# Mutations in an antibody Fv against a Prosthecochloris coiled-coil protein

The target was a coiled coil domain-containing protein from Prosthecochloris: MSDKQDFRDRISNQLNVWEAQIDKLKAQIDEASADMKAEYYKKLDELKERREEVKKQFEEVRHSGESSWENLKNKVEKNTDDLKESFDSFINRLKQ

The starting Fv had heavy (H:) and light (L:) chains, each numbered sequentially: VH: EVQLVESGGGLVQPGGSLRLSCAASEFTFSSYDMSWVRQAPGKGLEWVSVITTSGYIDYADSVKGRFTISRDSSKNTLYLQMNSLRAEDTAVYYCARDEDYDGLQYWGQGTLVTVSS VL: DIQMTQPPSPLFASVGDRVTITCRASQSIGNYLAWYQQKPGKAPKLLIYKASTLQSGVPSRFSGSGSETEFTLTISSLQPDDFATYYCQQDDLYPLTFGQGTKVEIK

Modelled complex:
Amino acid sequence: MSDKQDFRDRISNQLNVWEAQIDKLKAQIDEASADMKAEYYKKLDELKERREEVKKQFEEVRHSGESSWENLKNKVEKNTDDLKESFDSFINRLKQ
Amino acid sequence: EVQLVESGGGLVQPGGSLRLSCAASEFTFSSYDMSWVRQAPGKGLEWVSVITTSGYIDYADSVKGRFTISRDSSKNTLYLQMNSLRAEDTAVYYCARDEDYDGLQYWGQGTLVTVSS
Amino acid sequence: DIQMTQPPSPLFASVGDRVTITCRASQSIGNYLAWYQQKPGKAPKLLIYKASTLQSGVPSRFSGSGSETEFTLTISSLQPDDFATYYCQQDDLYPLTFGQGTKVEIK
């Protein structure tokens, strides 16, 4: 199993997890109090936009030459980890 | 079931333009990566273009600068604008749902473009 | 661009034969290889992705193997429905590229 394949599987799986979480979070926000709904939808939209940026960077790895691949891989991994923390923080906040 | 239906093919003179459409059913196409693939009569398959959910777009070198992929989410439709057509662009054009590293899973039945004087 | 090479067509075979079709990539593509079946006048049909994963609804007589640069599609016992053209496709880097196809014809 190549390092490239492992990276691609990890990022692809994480993007799919977030897609499912976005749908679940929409349902949870719809049940929230009216005074908090607007703020929660704004945050969800920010997470959605960041997920799309990670996906775009991930797609660019398919176009990169071998000399730039390592830099793009590291950037995608870092941004994925940062976004995962943001998703987890938002999910915990909704449970309060 | 997922269905893709291409349209807009026909006979056109060299240097002309044509716009292909691909209508999707049973899924929101903007939630998936989409590709165009063509096949010249009696020849093999050639990937033409992709548009991804994040808006990344790429083309085969043979069509770059002449073809433009786009989508209209309100109509659930993918487009391929073909300009400056050449005889070698003669082919059946397929749209396909691109499952990233899981292959091109769903294909339409194709629309024929013939470039001839 | 990654070039995909398949053996010359046609490949002649009889019903019941074990058929192997090879595909070679010009550089390593990991396991990012797909196989398609195409019959005249029809769109291609995905058989196998990621070199060895059988697509849902595809008969179990189809299998794929290989990695990096050399790949094989195997039909364990050829059926009448299997006379068709088979394409490999690398799914690693854009532009996506196909082999030229291998036509399986009746012997």

All structures and outcomes were computed predictions rather than measurements.

## Round 1: H:Tyr56→Ile

The complex bearing H:Tyr56→Ile was predicted to be tighter than the starting one. The original Fv could not be placed reliably, whereas the new CDR-H2 isoleucine lay against target Lys56, Glu59, Glu60 and His63. A compact aliphatic group may have fitted this helical surface more easily than a ring. The variant became the current lead.

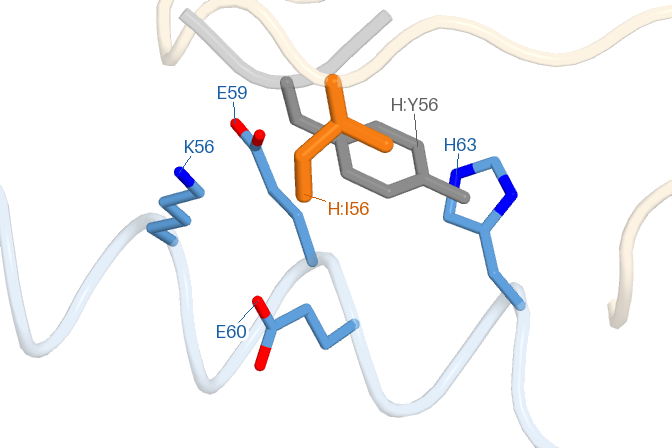
H:Tyr56→Ile, with the old side chain gray, the new one orange, and target Lys56, Glu59, Glu60 and His63 blue. Only one of the repeated predictions is pictured each time, with dashes for its possible hydrogen bonds; the text counts only contacts that most of the models share.

## Round 2: L:Asp91→Glu

Predicted affinity after L:Asp91→Glu was essentially unchanged. The CDR-L3 aspartate had made a backbone hydrogen bond and a salt bridge with target Arg62. The longer glutamate kept only the former, suggesting that the bridge was dispensable at this stage. The mutation was not retained.

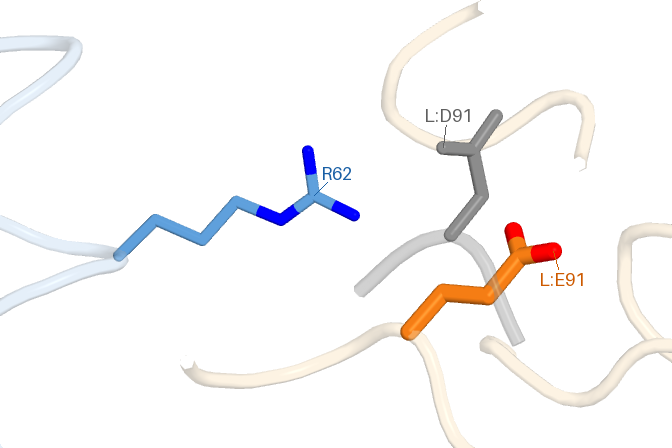
L:Asp91→Glu beside target Arg62.

## Round 3: L:Tyr94→Asp

After L:Tyr94→Asp, the modelled affinity was lower. This CDR-L3 tyrosine had rested on target Arg62 and His63, with a main-chain hydrogen bond to Arg62. The variant had no dependable placement, so a complementary charge apparently could not replace the ring's broad surface.

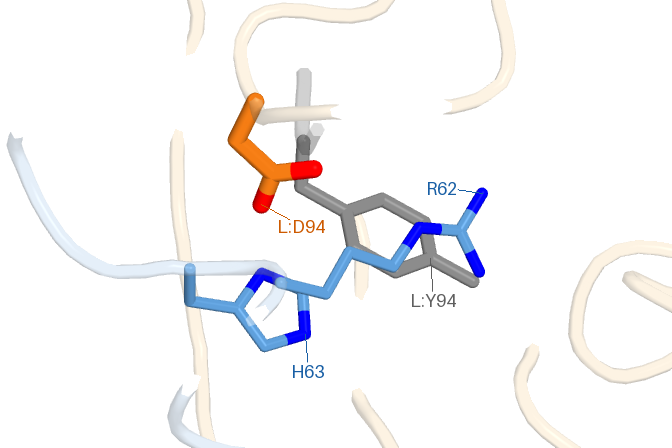
L:Tyr94→Asp beside target Arg62 and His63.

## Round 4: H:Ser31→Asn and H:Asp100→Ile

Under H:Ser31→Asn and H:Asp100→Ile, computed affinity moved sharply upward. In CDR-H3, aspartate had only grazed target Arg62; isoleucine nestled against target Ser12, Leu15 and Lys55 and made a backbone hydrogen bond to Asn16. In CDR-H1, H:Asn31 hydrogen-bonded to target Lys48, where serine had lacked a stable partner.

The Fv also shifted, bringing H:Tyr32 to target Glu19 and Asp23, and H:Asp33 into a salt bridge with Lys55, while H:Ile56 left Glu60 and His63. Covering nonpolar surface plausibly helped, but neither mutation was tested alone. Both entered the current lead.

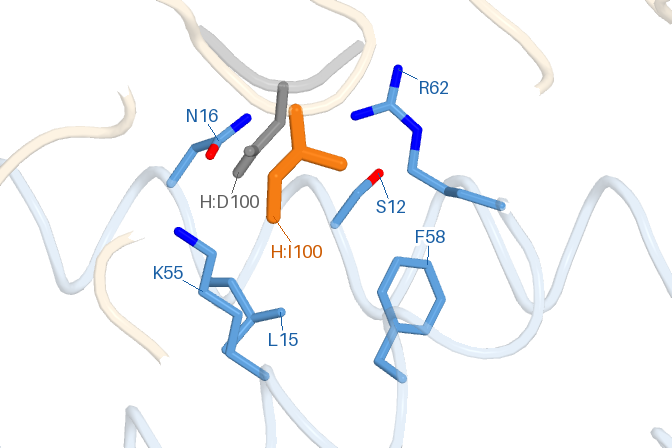
H:Asp100→Ile near target Ser12, Leu15, Asn16 and Lys55, with the old binder superimposed on the new pose.

## Round 5: L:Tyr32→Asn and L:Lys50→Leu

The complex bearing L:Tyr32→Asn and L:Lys50→Leu was predicted to be much looser than that of the current lead. The CDR-L1 tyrosine had covered target Gln5, Arg8 and Asp9 and hydrogen-bonded to Asp9, while the CDR-L2 lysine had bonded to Asn13. No reliable binding mode remained, perhaps because asparagine lacked the ring's reach, because leucine lacked a side-chain donor, or both.

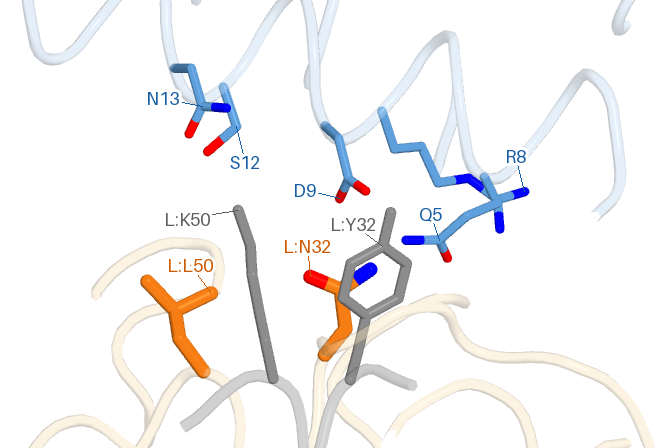
L:Tyr32→Asn and L:Lys50→Leu beside target Gln5, Arg8, Asp9 and Asn13.

## Round 6: L:Tyr94→Asn

Predicted affinity after L:Tyr94→Asn was greatly reduced. Tyrosine had hydrogen-bonded to target Arg62 and leaned on both Arg62 and His63; with asparagine, the Fv's position became uncertain. Since neutral and acidic replacements both fared poorly, loss of the tyrosine was a likelier cause than charge.

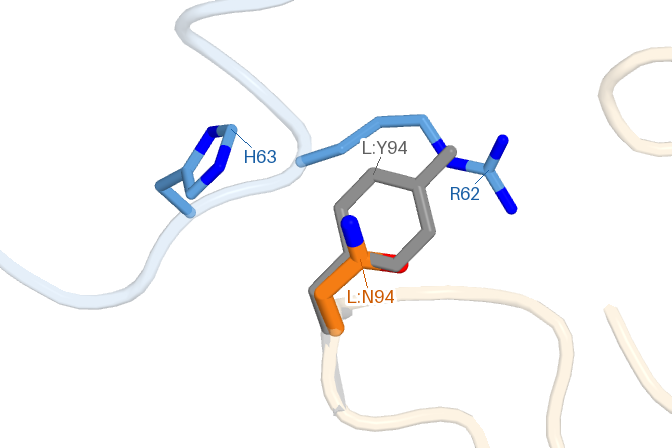
L:Tyr94→Asn superimposed on the earlier pose, beside target Arg62 and His63.

## Round 7: H:Tyr101→Gln and L:Asp91→Gln

After H:Tyr101→Gln and L:Asp91→Gln, the expected affinity was far lower. The CDR-H3 tyrosine had spanned target Arg8, Ser12, Phe58 and Arg62, and L:Asp91 had paired with Arg62. The variant found no convincing orientation. Round 2 had tolerated losing that salt bridge, which cast suspicion on the missing ring without isolating it.

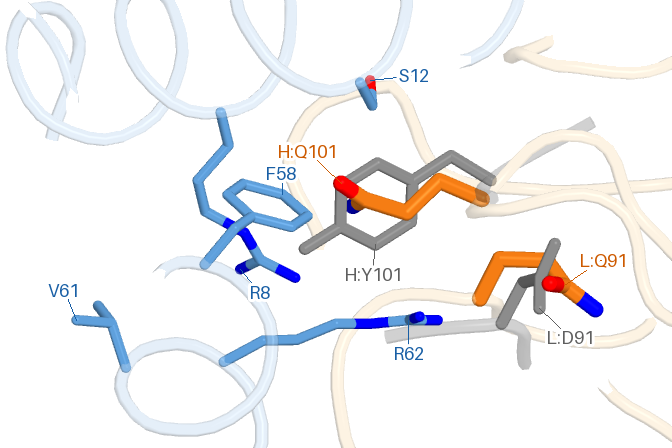
H:Tyr101→Gln and L:Asp91→Gln beside target Arg8, Ser12, Phe58 and Arg62.

## Round 8: H:Ser54→Asp

Under H:Ser54→Asp, modelled affinity fell steeply. The CDR-H2 serine had hydrogen-bonded to target Glu59 and, through the backbone, to Glu52. Aspartate kept the backbone bond and gained a salt bridge with target Lys55, but put negative charge beside Glu52, while H:Thr52 lost its hold on Glu59. Repulsion and the lost Glu59 contacts probably outweighed the new bridge.

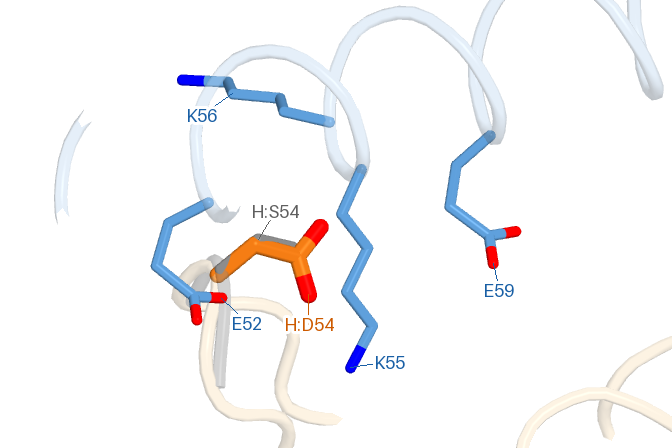
H:Ser54→Asp among target Glu52, Lys55, Lys56 and Glu59.

## Round 9: H:Thr52→Ile and H:Ile100→Thr

With H:Thr52→Ile and H:Ile100→Thr, the complex was predicted to be far looser. The CDR-H2 threonine had hydrogen-bonded to target Glu59, which an isoleucine side chain cannot do. Threonine at H:100 offered less nonpolar surface for target Leu15 and Lys55. Either change could have left the Fv without a settled position.

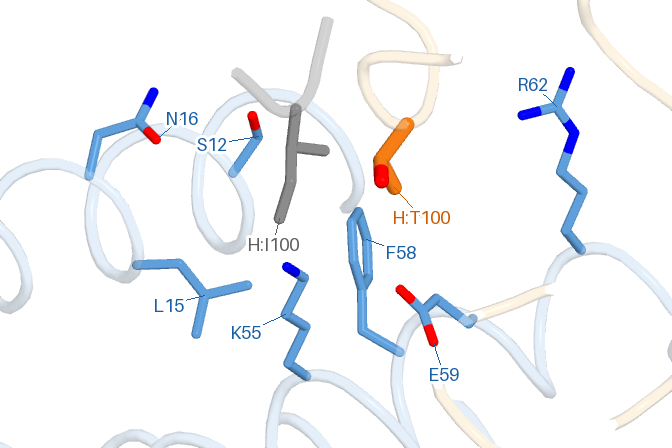
H:Ile100→Thr near target Ser12, Leu15, Asn16 and Lys55.

## Round 10: H:Ile100→Leu and H:Tyr101→Asn

Computed affinity after H:Ile100→Leu and H:Tyr101→Asn was much reduced. The original pair had covered the target patch around Ser12, Leu15 and Phe58, and the variant could not be placed with confidence. Leucine preserved hydrophobicity, making the lost ring a plausible cause, although altered branching could also have mattered.

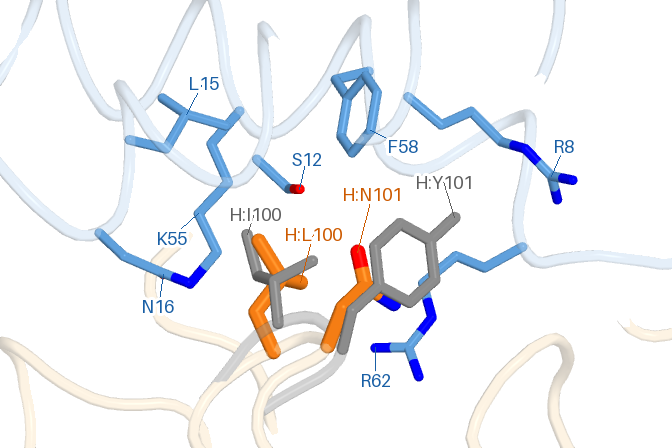
H:Ile100→Leu and H:Tyr101→Asn overlaid on the earlier pose, near target Ser12, Leu15, Phe58 and Arg62.

## Round 11: H:Asp33→Trp and H:Ile100→Asp

After H:Asp33→Trp and H:Ile100→Asp, predicted affinity was much lower. Bulky tryptophan replaced the CDR-H1 acid that had paired with target Lys55, while aspartate returned charge to the position facing Leu15. No trustworthy arrangement emerged, and the two effects could not be separated.

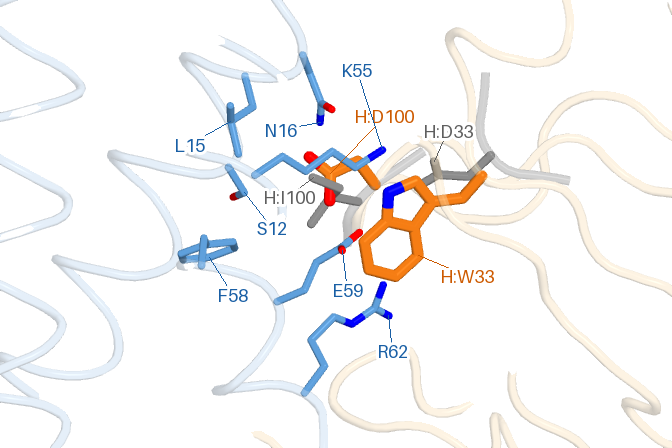
H:Asp33→Trp and H:Ile100→Asp overlaid on the earlier pose, near target Leu15, Lys55 and Glu59.

## Round 12: H:Asp102→Asn and L:Asn31→Thr

Under H:Asp102→Asn and L:Asn31→Thr, expected affinity moved upward. In CDR-L1, threonine preserved asparagine's hydrogen bond to target Gln5 and added a backbone bond and close packing there. In CDR-H3, the hydrogen bond from H:102 to target Asn16 faded to a marginal contact. The closer fit at Gln5 may have helped, as might removing a charge. Both mutations joined the current lead.

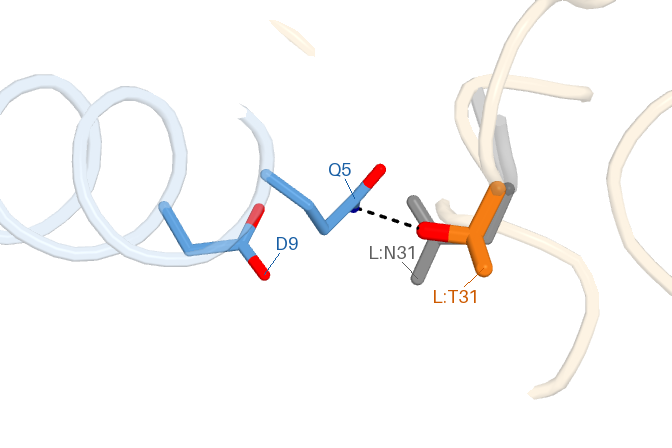
L:Asn31→Thr beside target Gln5 and Asp9.

## Round 13: H:Asn31→His and H:Ile100→Gln

The complex bearing H:Asn31→His and H:Ile100→Gln was modelled as far looser than that of the current lead. Neither new residue held a lasting contact, and the Fv shifted, parting H:Tyr32 from target Glu19 and Asp23, and H:Asp33 from Lys55. By then H:Asn31 had only brushed the target, so losing isoleucine's fit against Ser12, Leu15 and Lys55 seemed the likelier cause.

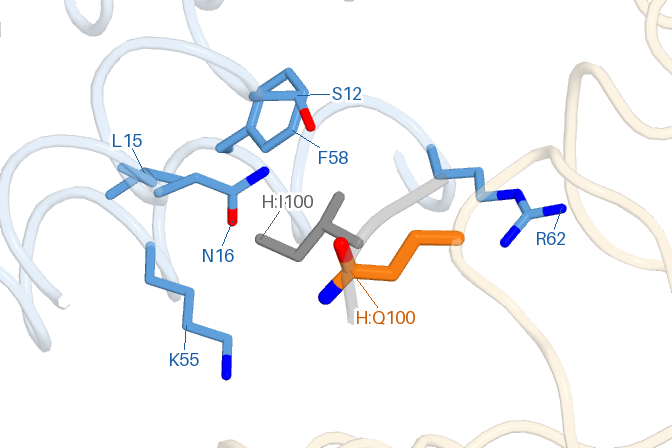
H:Ile100→Gln near target Ser12, Leu15, Asn16 and Lys55.

## Round 14: H:Ser54→Gly and L:Tyr32→Gly

Predicted affinity after H:Ser54→Gly and L:Tyr32→Gly was strongly reduced. H:Gly54 merely skimmed target Glu52, Lys56 and Glu59, without serine's hydrogen bonds, and L:Gly32 kept none of tyrosine's grip on Gln5, Arg8 and Asp9. H:Ile100 also slipped from target Leu15 and Lys55 toward Phe58, suggesting that the flanking contacts had helped position the centre.

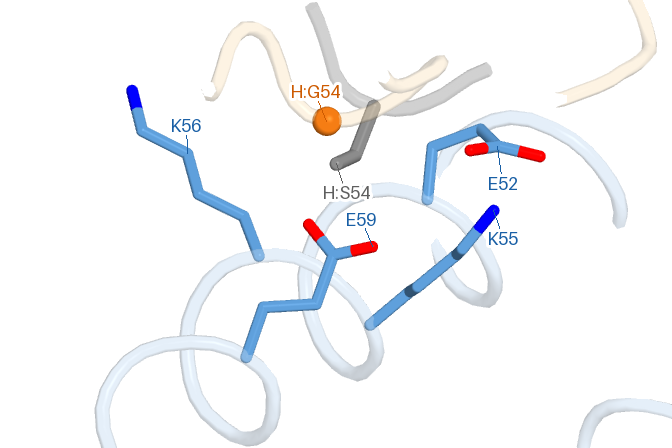
H:Ser54→Gly among target Glu52, Lys55, Lys56 and Glu59.

## Round 15: H:Ser54→Asp and L:Asp91→Glu

After H:Ser54→Asp and L:Asp91→Glu, computed affinity was lower. H:Asp54 again paired with target Lys55 while approaching the like-charged Glu52, and L:Glu91 lost both the salt bridge and the backbone bond to Arg62. The decline was milder than in round 8, but the current lead had changed, so this did not show compensation by glutamate.

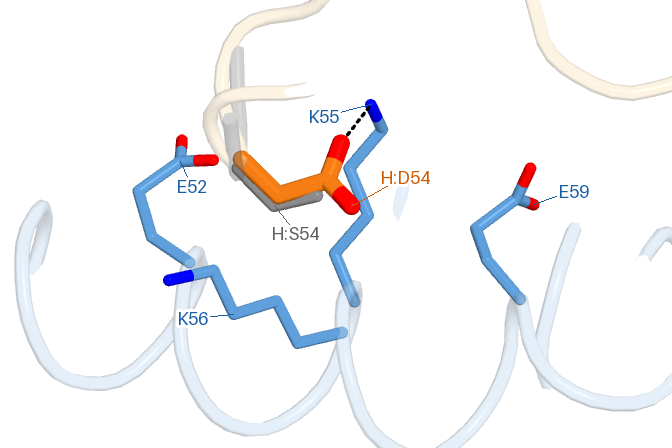
H:Ser54→Asp beside target Glu52, Lys55, Lys56 and Glu59.

## Round 16: L:Leu96→Tyr

Under L:Leu96→Tyr, modelled affinity moved downward. The CDR-L3 leucine had scarcely reached target Arg62, and tyrosine made no consistent contact. Although L:Asp92 gained a backbone bond to Arg62, that arginine lost its salt bridge with L:Asp91, packing with L:Leu93 and main-chain bond with L:Tyr94. The larger side chain probably disturbed the loop.

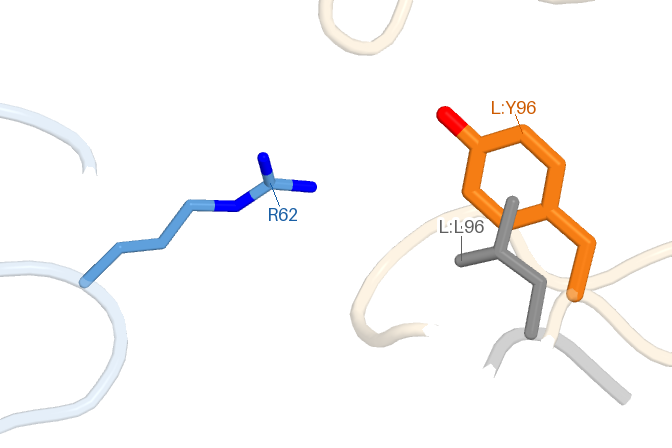
L:Leu96→Tyr near target Arg62.

## Round 17: H:Tyr101→Arg and L:Tyr94→Asp

With H:Tyr101→Arg and L:Tyr94→Asp, the complex was predicted to be much looser. Both tyrosines had lain against target Arg62, and no well-defined binding mode survived their replacement. L:Tyr94→Asp had already been unfavorable alone, and the new arginine may have added repulsion from target Arg8 and Arg62.

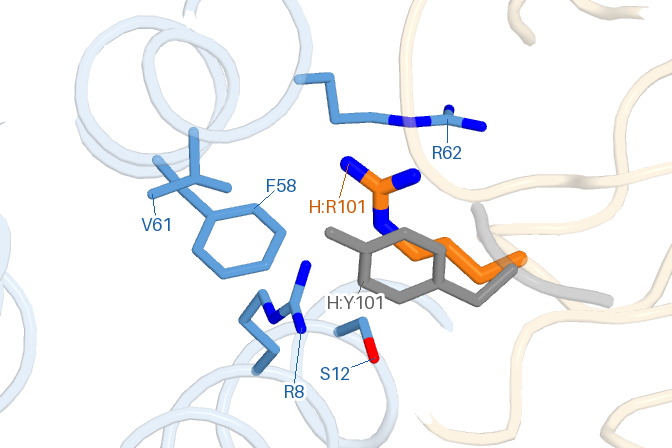
H:Tyr101→Arg superimposed on the earlier pose, near target Arg8, Ser12, Phe58 and Arg62.

## The final design and the target's preferences

The best design was that of round 12, predicted to bind far more tightly than the starting Fv. It carried H:Ser31→Asn, H:Tyr56→Ile, H:Asp100→Ile, H:Asp102→Asn and L:Asn31→Thr.

Its sequence was: VH: EVQLVESGGGLVQPGGSLRLSCAASEFTFSNYDMSWVRQAPGKGLEWVSVITTSGIIDYADSVKGRFTISRDSSKNTLYLQMNSLRAEDTAVYYCARDEIYNGLQYWGQGTLVTVSS VL: DIQMTQPPSPLFASVGDRVTITCRASQSIGTYLAWYQQKPGKAPKLLIYKASTLQSGVPSRFSGSGSETEFTLTISSLQPDDFATYYCQQDDLYPLTFGQGTKVEIK

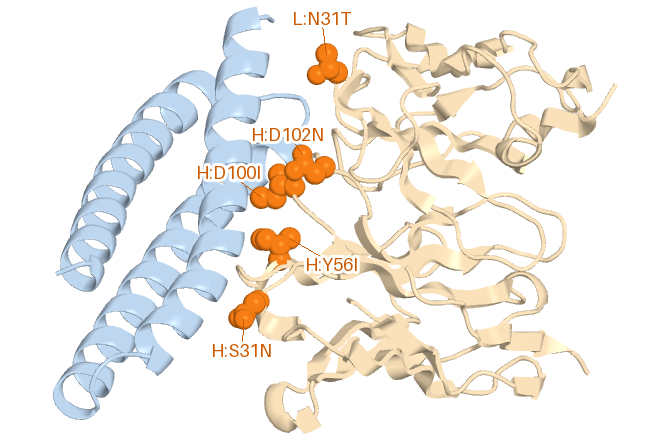
The final complex, with the target pale blue, the binder pale orange and side chains differing from the start as orange spheres.

The predictions favored a nonpolar and aromatic centre, with H:Ile100 against target Leu15 and Lys55, and H:Tyr101 reaching from Arg8 to Phe58 and Arg62, although both were varied only in paired mutations. In the light chain, they favored L:Tyr94 on target Arg62 and His63, and L:Thr31 and L:Tyr32 along Gln5 to Asp9. Around target Glu52 and Glu59, they preferred compact, uncharged residues: H:Thr52, H:Ser54 and H:Ile56. Salt bridges surrounded the centre, joining H:Asp33, L:Lys50, L:Asp91 and L:Asp92 to target Lys55, Asp9, Arg62 and Arg8, respectively.

The predictions argued against an acid at H:54, extra bulk at L:96 and small polar residues at L:94. With less certainty, they also disfavored polar residues at H:100 and removal of the rings at H:101 and L:32.